User: The target is Mini-ribonuclease 3 from Bacillota: MEVDSKLSNTTALAYIGDAVYELYVREYVMERGGVRVDRINRMAISFVKADAQALAARGLMEDFLTEEELRLLKRARNHTRTSKPRGSTPIDYKLATGLEALVGYLYLSGNKERCDEVIARAIRLIEEGRE

The starting antibody Fv, numbered sequentially along each chain, is: VH: QVQLVQSGAEVKKPGSSVKVSCKASGYTFTDSTISWVRQAPGQGLEYLGYIRVRRGKTNYNEKFKGRVTITADKSTSTAYMELSSLRSEDTAVYYCARQRNGTAYFSAFDVWGQGTMVTVSS VL: DVVMTQSPLSLPVTLGQPASISCRSSQSARFRPDLILLNWFQQRPGQSPRRLIYKASNLSSGVPDRFSGSGSGTDFTLKISRVEAEDVGVYYCMQNLNLPFTFGQGTKLEIK

Folding the sequences together gives this model.
């Protein structure tokens, strides 16, 4: 697989980033949610749904991202043309895709520390938004 | 070189307020979070809260919510912590500490100020 | 709030000998299996705290490699392989996963 060509394709980045983001969320909620699968699943859904990811994306764009990361998130958001998922606005879906593309980019480029930071901040932003 | 330089020691009466400054240099101030931590004489460290400088978002330890206010002045690269309704148990050294936003989000408190002694006595 | 419990609180050590300080967290400081938000600080007499270790085992810049950190989600250890005179001070663990950030009580290291 040519990593550089994947790094320029925001749809491919979002495809990988969706899986990576969900894995991080599942690890996070399992560390905190005990062993009841129905509770763990409910907690995980609350972080991965499009409106939650959009809230996180907005917070990240405010003051957390580098210029390169911000440009990538915006490019992926702006390129997204598909129908919105049920229960979300078109802008929320585009922002969620932008976050996922950023996560995919950091993961595929081997920047594990930054990938960890971005996802941890996203999770914190979602939790802060509930309070 | 990255530095946080704090204002000088203060002696205050119970019921008054104190405002401690923390001037940053050697890095882009708006790319940081400034946290405040205190240490009573002979005691351990206690977290007060933070400010994310760029947008001014704050978080306060609930123990101090309502009495602590953290602000930042971007034009002077200075963060402030104000503690109101002072009591004798607020006598402590007050520290500011930094976390850079960006590449080292998890490595909190990588630079500390020199500390500011606040003495509350009648 | 997450309670951080250190032991021992007082640690007299002979120069050149190893030292070990434990820290226990009342809630996991683990964000994910390979990412733990636990830090160690050193406060020399009359000075500000200095970060030694972040993410449980990462050595801060300028810190001698005789210091090391290890641990799991709730149990952590700071080790000094060979204690030197400059290591005198109080050592604190801190978790930065959950707000408010919380510190252990401190461990005072002294030379016998």
């Amino acid at each position: 697989m040519e990593v550089d060509s994947k790094l320029s394709n925001t749809t491919a980045l979002a495809y990988i980033g969706d899986a990576v983001y969900e894995l991080y969320v599942r690890e996070y909620v399992m560390e905190r949610g005990g062993v009841r699968v129905d509770r763990i699943n409910r907690m995980a859904i609350s972080f991965v749904k499009a409106d939650a990811q959009a809230l996180a994306a907005r917070g990240l764009m405010e003051d957390f991202l580098t210029e390169e990361e911000l440009r990538l998130l915006k490019r992926a958001r702006n390129h997204t043309r598909t129908s919105k998922p049920r229960g979300s606005t078109p802008i929320d879906y585009k922002l969620a895709t932008g976050l996922e593309a950023l996560v995919g980019y950091l993961y595929l480029s081997g920047n594990k520390e930054r990938c960890d930071e971005v996802i941890a901040r996203a999770i914190r932003l979602i939790e802060e938004g509930r309070e | 070189q990255v530095q946080l330089v704090q204002s000088g020691a203060e002696v205050k009466k119970p019921g008054s307020s104190v405002k401690v400054s923390c001037k940053a240099s050697g890095y882009t101030f708006t790319d940081s979070t400034i946290s405040w931590v205190r240490q009573a004489p002979g005691q351990g460290l206690e977290y007060l809260g933070y400010i994310r400088v760029r947008r001014g978002k704050t978080n306060y330890n609930e123990k101090f919510k309502g009495r602590v206010t953290i602000t930042a002045d971007k034009s002077t690269s200075t963060a402030y912590m104000e503690l109101s309704s002072l009591r004798s148990e607020d006598t402590a050294v007050y520290y500011c500490a930094r976390q850079r936003n960006g590449t080292a989000y998890f490595s909190a408190f990588d630079v500390w100020g020199q500390g500011t002694m606040v003495t509350v006595s009648s | 709030d997450v309670v951080m419990t250190q032991s021992p609180l007082s640690l007299p050590v002979t120069l050149g000998q190893p030292a070990s300080i434990s820290c226990r967290s009342s809630q996991s400081a683990r964000f994910r299996p390979d990412l733990i938000l636990l830090n160690w600080f050193q406060q020399r007499p009359g000075q500000s705290p200095r970060r030694l270790i972040y993410k449980a085992s990462n050595l801060s810049s300028g810190v001698p490699d005789r210091f090391s950190g290890s641990g799991s989600g709730t149990d952590f250890t700071l080790k000094i392989s060979r204690v030197e005179a400059e290591d005198v001070g109080v050592y604190y663990c801190m978790q930065n996963l959950n707000l408010p950030f919380t510190f252990g009580q401190g461990t005072k290291l002294e030379i016998k």

Model: All structures and binding changes here are computed predictions, unconfirmed by measurement.

User: Does heavy Arg54Tyr/Phe106Arg with light Arg32His help or hurt?

Model: It hurts predicted binding. In the starting design, heavy Arg54 rests against target Asp63, heavy Phe106 covers target Asp116, Glu117 and Ala120, and light Arg32 forms salt bridges with target Glu27 and Asp116. A shorter, mostly neutral histidine probably cannot keep those bridges, but the variant has no reliable structure to show this. The start remains the template.

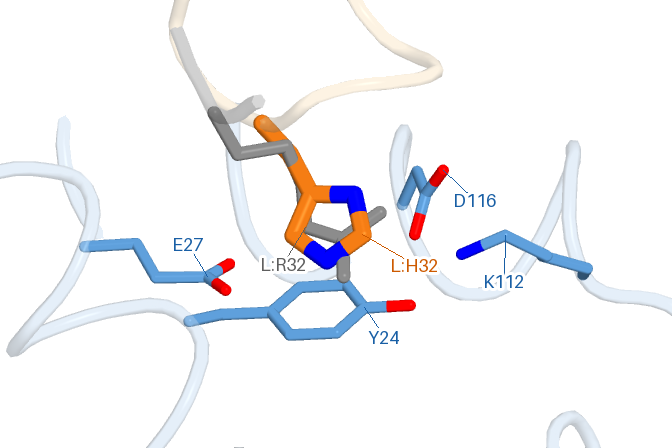
Light Arg32His is shown with the old side chain gray, the new one orange, and target Tyr24, Glu27, Lys112 and Asp116 blue. Here and below, any dashes link polar atoms that lie close in one sampled model; the text counts only contacts that most of the models share.

User: Does heavy Arg55Tyr/Phe106Arg disrupt association with the target?

Model: Yes, association is predicted to suffer. In the template, heavy Arg55 lies against target Glu62, but the new contacts are uncertain. Although arginine at heavy 106 complements the nearby acids in charge, it may be a poor substitute for a ring over target Ala120.

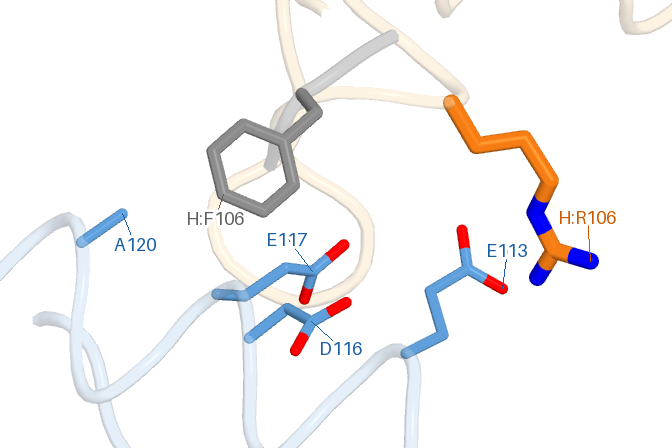
Heavy Phe106Arg is overlaid on the template's pose beside target Asp116, Glu117 and Ala120.

User: Is heavy Arg52Trp/Gly102Gln with light Lys55Arg worse at binding than the template?

Model: No, it is predicted to be about equivalent, so the template stays. Heavy Trp52 still touches target Arg121 but gives up the salt bridge to target Asp63, which heavy Arg54 takes over. Heavy Gln102 adds packing and a hydrogen bond at target Phe64, and light Arg55 preserves the bridge to target Glu113. Gains and losses may cancel.

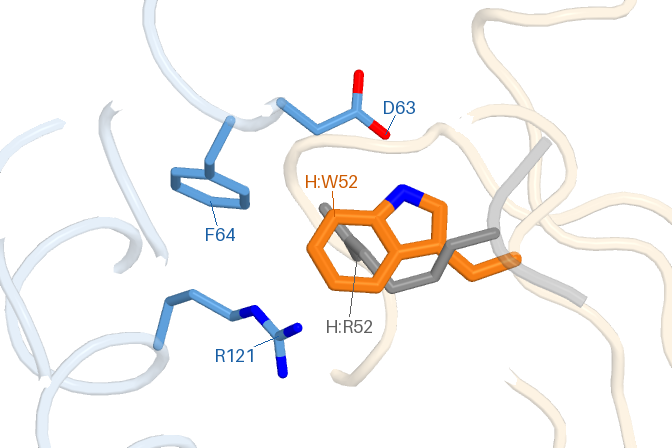
Heavy Arg52Trp is shown with target Asp63, Phe64 and Arg121.

User: What would you expect from heavy Asn101Tyr/Phe106Asn with light Arg30Lys?

Model: Expect weaker binding, likely. In the template, heavy Asn101 only grazes target Asp63, while light Arg30 pairs with target Glu31. The variant cannot be placed reliably. Trading the heavy Phe106 ring for a small polar group is a plausible cause, though not an isolated one.

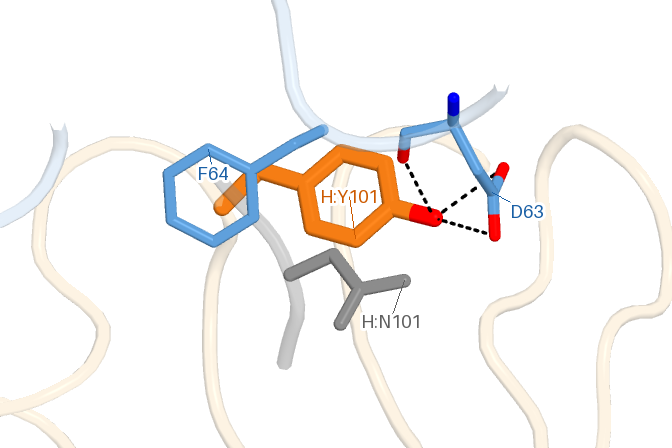
Heavy Asn101Tyr appears beside target Asp63 and Phe64.

User: How do you rate heavy Lys57Arg?

Model: Beneficial, by the prediction, and it becomes the template. The lysine has no lasting contact, whereas arginine forms a salt bridge with target Glu62, despite approaching the positive target Arg121. Its longer reach and broader charged group probably allow the pairing. Light Phe31 also gains packing against target Tyr24 and Ile119.

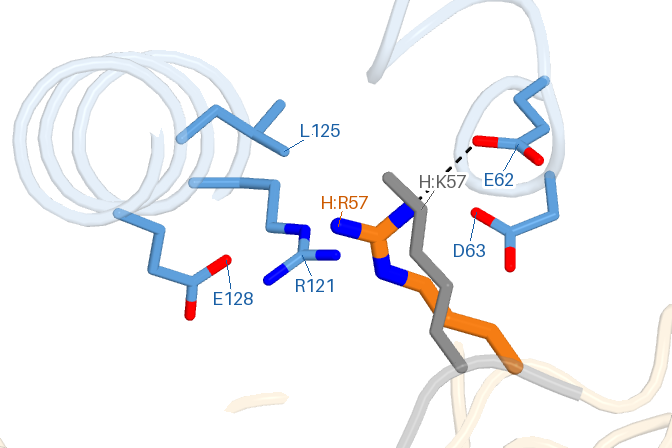
Heavy Lys57Arg is shown with target Glu62, Asp63 and Arg121.

User: Does light Phe31Pro help or hurt?

Model: It hurts predicted binding badly. Light Phe31 nestles among target Tyr24, Tyr28, Ile119, Ala120 and Ile123, a hydrophobic patch on the helices. No dependable complex emerges with proline, which is probably too small to fill the patch and may also reshape the loop.

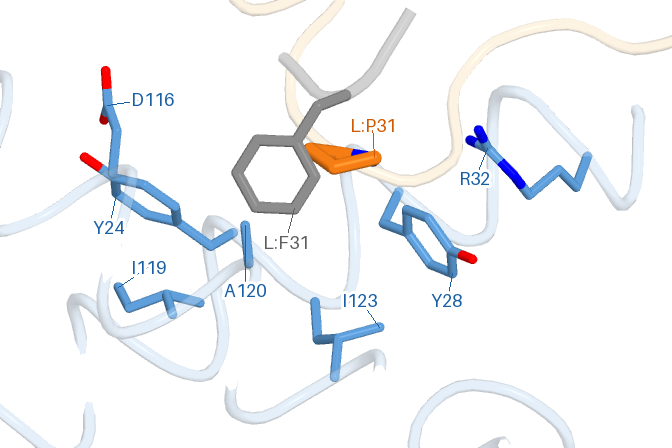
Light Phe31Pro is overlaid on the template's pose among target Tyr24, Tyr28, Ile119 and Ile123.

User: Does light Phe31Lys/Asn96Trp/Leu99Glu disrupt association?

Model: Yes, severe disruption is predicted. In the template, the light Asn96 backbone hydrogen-bonds to target Arg124, and light Leu99 leans on the same residue. The new arrangement is unresolved. Putting a charge into the hydrophobic site of light Phe31 is probably costly, though the other mutations may contribute.

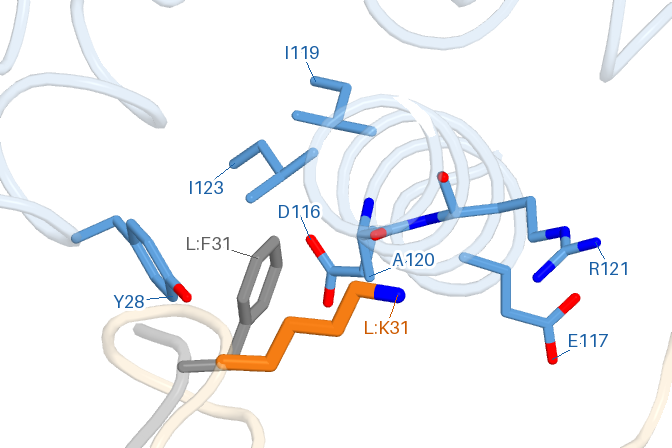
Light Phe31Lys is overlaid on the template's pose near target Tyr28, Ile119, Ala120 and Ile123.

User: Is heavy Phe106Tyr with light Lys55Arg worse than the template?

Model: Yes, predicted binding is far worse, with no trustworthy structure. Light Lys55Arg keeps its bridge to target Glu113 in the earlier neutral variant, so suspicion falls on heavy Tyr106. Its added hydroxyl may not fit against target Asp116, Glu117 and Ala120.

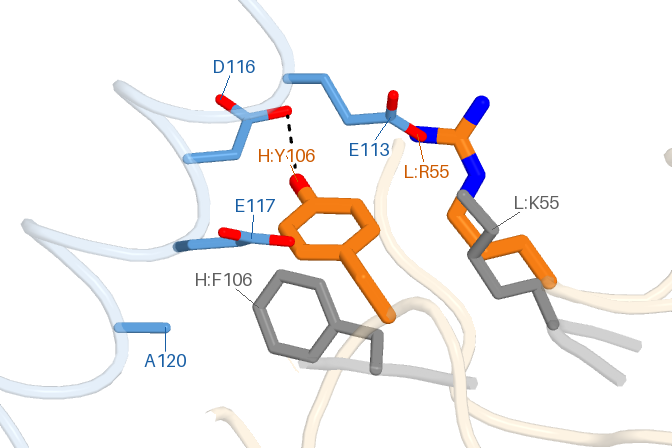
Heavy Phe106Tyr and light Lys55Arg appear with target Glu113, Asp116, Glu117 and Ala120.

User: What would you expect from heavy Arg55Ser/Gly102Gln?

Model: Expect much stronger binding, probably, and both mutations join the template. Heavy Ser55 exchanges arginine's contact with target Glu62 for packing and a hydrogen bond at target Asp63. Where glycine only brushes target Arg114 and Glu117, heavy Gln102 hydrogen-bonds to the target Leu65 backbone and, through its own backbone, to target Arg114. Both polar side chains seem to suit the target's loop, so neither gets sole credit.

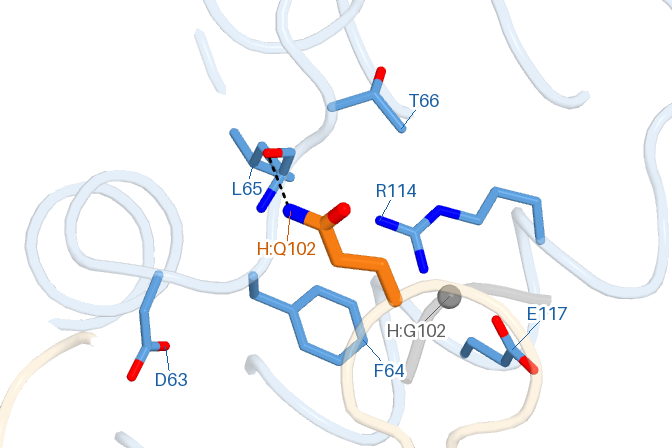
Heavy Gly102Gln is shown with target Phe64, Leu65 and Arg114.

User: How do you rate heavy Arg52Thr with light Leu35Lys/Phe101His?

Model: Very harmful, the prediction suggests. Heavy Thr52 loses the salt bridge to target Asp63 and the packing against target Arg121. Light His101 scarcely reaches target Arg124, which the phenylalanine lies against. Light Lys35 adds bridges to target Glu113 and Asp116, but these apparently do not compensate.

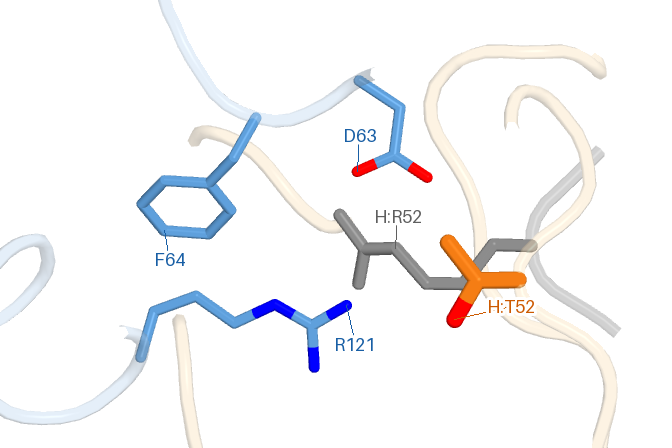
Heavy Arg52Thr appears beside target Asp63, Phe64 and Arg121.

User: Does heavy Arg52Ser with light Phe31Met help or hurt?

Model: It hurts computed binding. Heavy Ser52 holds target Asp63 with a hydrogen bond in place of a salt bridge and leaves target Arg121, while neighbouring contacts shift. Light Met31 retains target Tyr28, Ala120 and Ile123 but loses Tyr24 and Ile119, suggesting that a flexible chain covers the patch less fully than a ring.

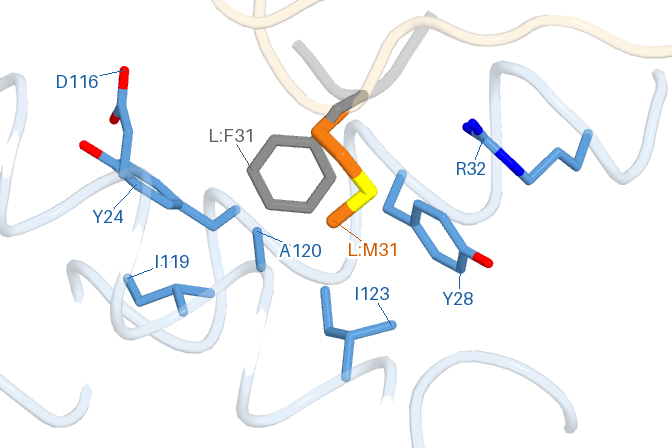
Light Phe31Met is shown among target Tyr24, Tyr28, Ile119, Ala120 and Ile123.

User: Does heavy Arg54Lys/Tyr105Pro with light Asn98Leu disrupt association?

Model: No, association is predicted to improve, and this becomes the template. Heavy Lys54 stays against target Asp63. Heavy Pro105 keeps packing with target Phe64 and Glu117 but drops tyrosine's hydrogen bonds and its contact with target Arg121. Light Leu98 loses a hydrogen bond to target Arg32. Meanwhile, heavy Arg52 switches its bridge from target Asp63 to Glu128, and heavy Phe106 reaches target Phe64. Proline may stiffen the loop usefully, but the contacts do not clearly explain the gain.

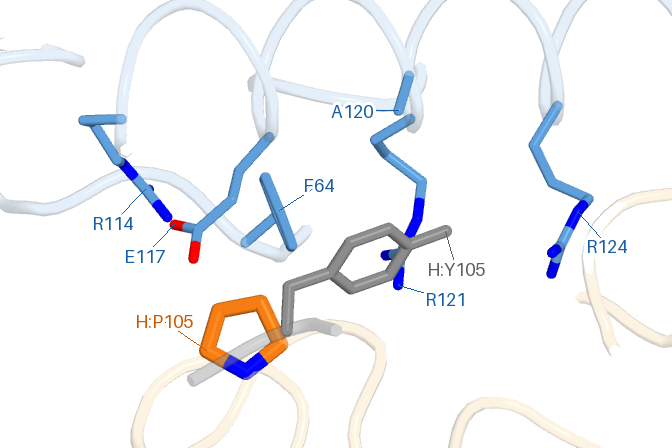
Heavy Tyr105Pro appears with target Phe64, Glu117, Arg121 and Arg124.

User: Is heavy Pro105Phe with light Leu98Gln worse than the template?

Model: Yes, it is modelled as worse. Heavy Phe105 lies against target Glu117 and Ala120, and both it and heavy Phe106 are out of contact with target Phe64. Heavy Arg52 returns from target Glu128 to Asp63. This fits the idea that proline supports a favorable arrangement, although light Gln98 changes too, adding a hydrogen bond to target Tyr28.

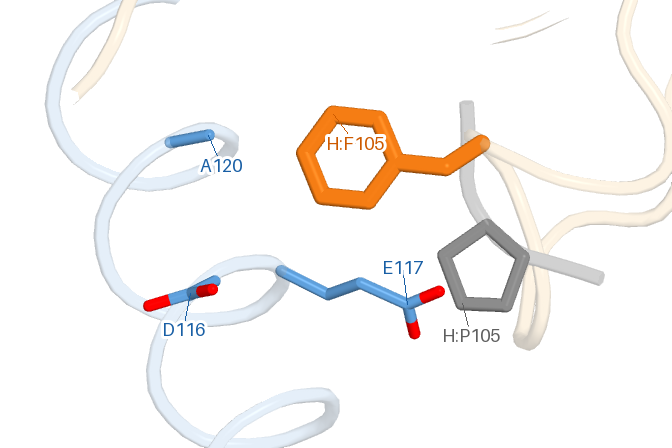
Heavy Pro105Phe is shown near target Asp116, Glu117 and Ala120, with the template overlaid on the variant's pose.

User: What would you expect from heavy Arg52Thr with light Lys55Leu/Leu99Val?

Model: Expect weaker binding, likely. Heavy Thr52 touches target Asp63 but forfeits the bridge to target Glu128 and the packing against Arg121. The shorter light Val99 largely withdraws from target Arg124. Light Lys55 only skims target Glu117 in this template, so its replacement may matter less.

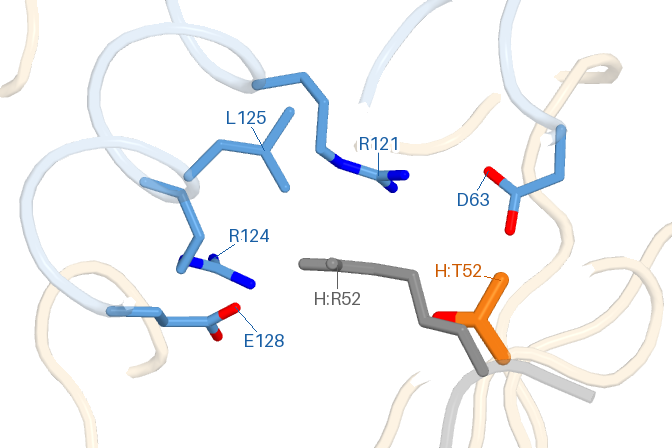
Heavy Arg52Thr is shown with target Asp63, Arg121, Arg124 and Glu128.

User: How do you rate heavy Arg52Glu with light Ser28Ile/Arg32Trp?

Model: Most likely harmful, as computed. Heavy Glu52 pairs with target Arg121 but loses target Glu128 and sits near the negative Asp63. Light Ile28 cannot keep serine's hydrogen bond to target Glu31. Light Trp32 lies against target Leu23, Tyr24 and Glu27, which probably does not repay the lost bridges to target Glu27 and Asp116.

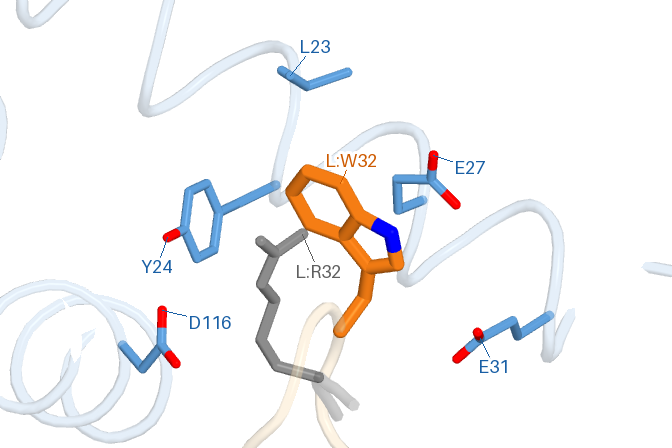
Light Arg32Trp appears with target Leu23, Tyr24, Glu27 and Asp116.

User: Which design is best overall?

Model: The template carrying heavy Arg54Lys/Arg55Ser/Lys57Arg/Gly102Gln/Tyr105Pro and light Asn98Leu. It has a confidently modelled interface and is predicted to bind far better than the start: VH: QVQLVQSGAEVKKPGSSVKVSCKASGYTFTDSTISWVRQAPGQGLEYLGYIRVKSGRTNYNEKFKGRVTITADKSTSTAYMELSSLRSEDTAVYYCARQRNQTAPFSAFDVWGQGTMVTVSS VL: DVVMTQSPLSLPVTLGQPASISCRSSQSARFRPDLILLNWFQQRPGQSPRRLIYKASNLSSGVPDRFSGSGSGTDFTLKISRVEAEDVGVYYCMQNLLLPFTFGQGTKLEIK

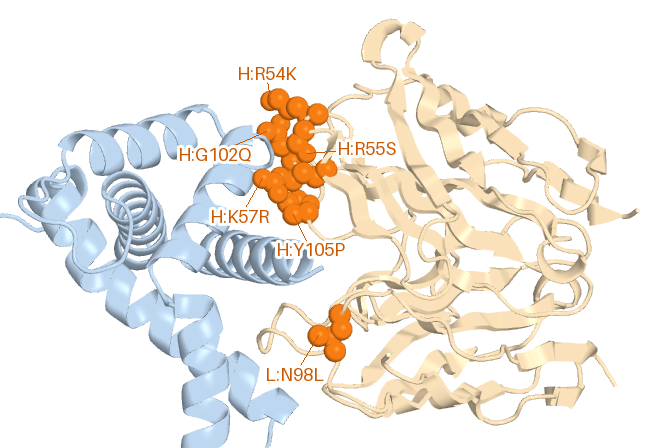
The final complex shows the target in pale blue and the binder in pale orange, with side chains that differ from the start as orange spheres.

User: What does this target want from a binder?

Model: The predictions favor phenylalanine anchors surrounded by partners for the target's acids. Light Phe31 fills the hydrophobic patch around target Tyr28 and Ile119, while heavy Phe106 covers target Phe64, Glu117, Ala120 and Arg121. Arginine suits heavy 57 and 52, facing target Glu62 and Glu128, and light 30 and 32, facing target Glu31, Glu27 and Asp116. Near the target's Asp63 to Leu65 loop, the favored residues are small polar heavy Ser55, hydrogen-bonding heavy Gln102 and rigid heavy Pro105. Light Leu99 and Phe101 supply nonpolar packing against target Arg124.

The predictions argue against replacing either anchor, even conservatively, removing the charge of light Arg32, shortening heavy Arg52, or trimming the side chains around target Arg124. Only heavy Lys57Arg and light Phe31Pro are assessed alone, so the other preferences are inferred from contacts and combined mutations.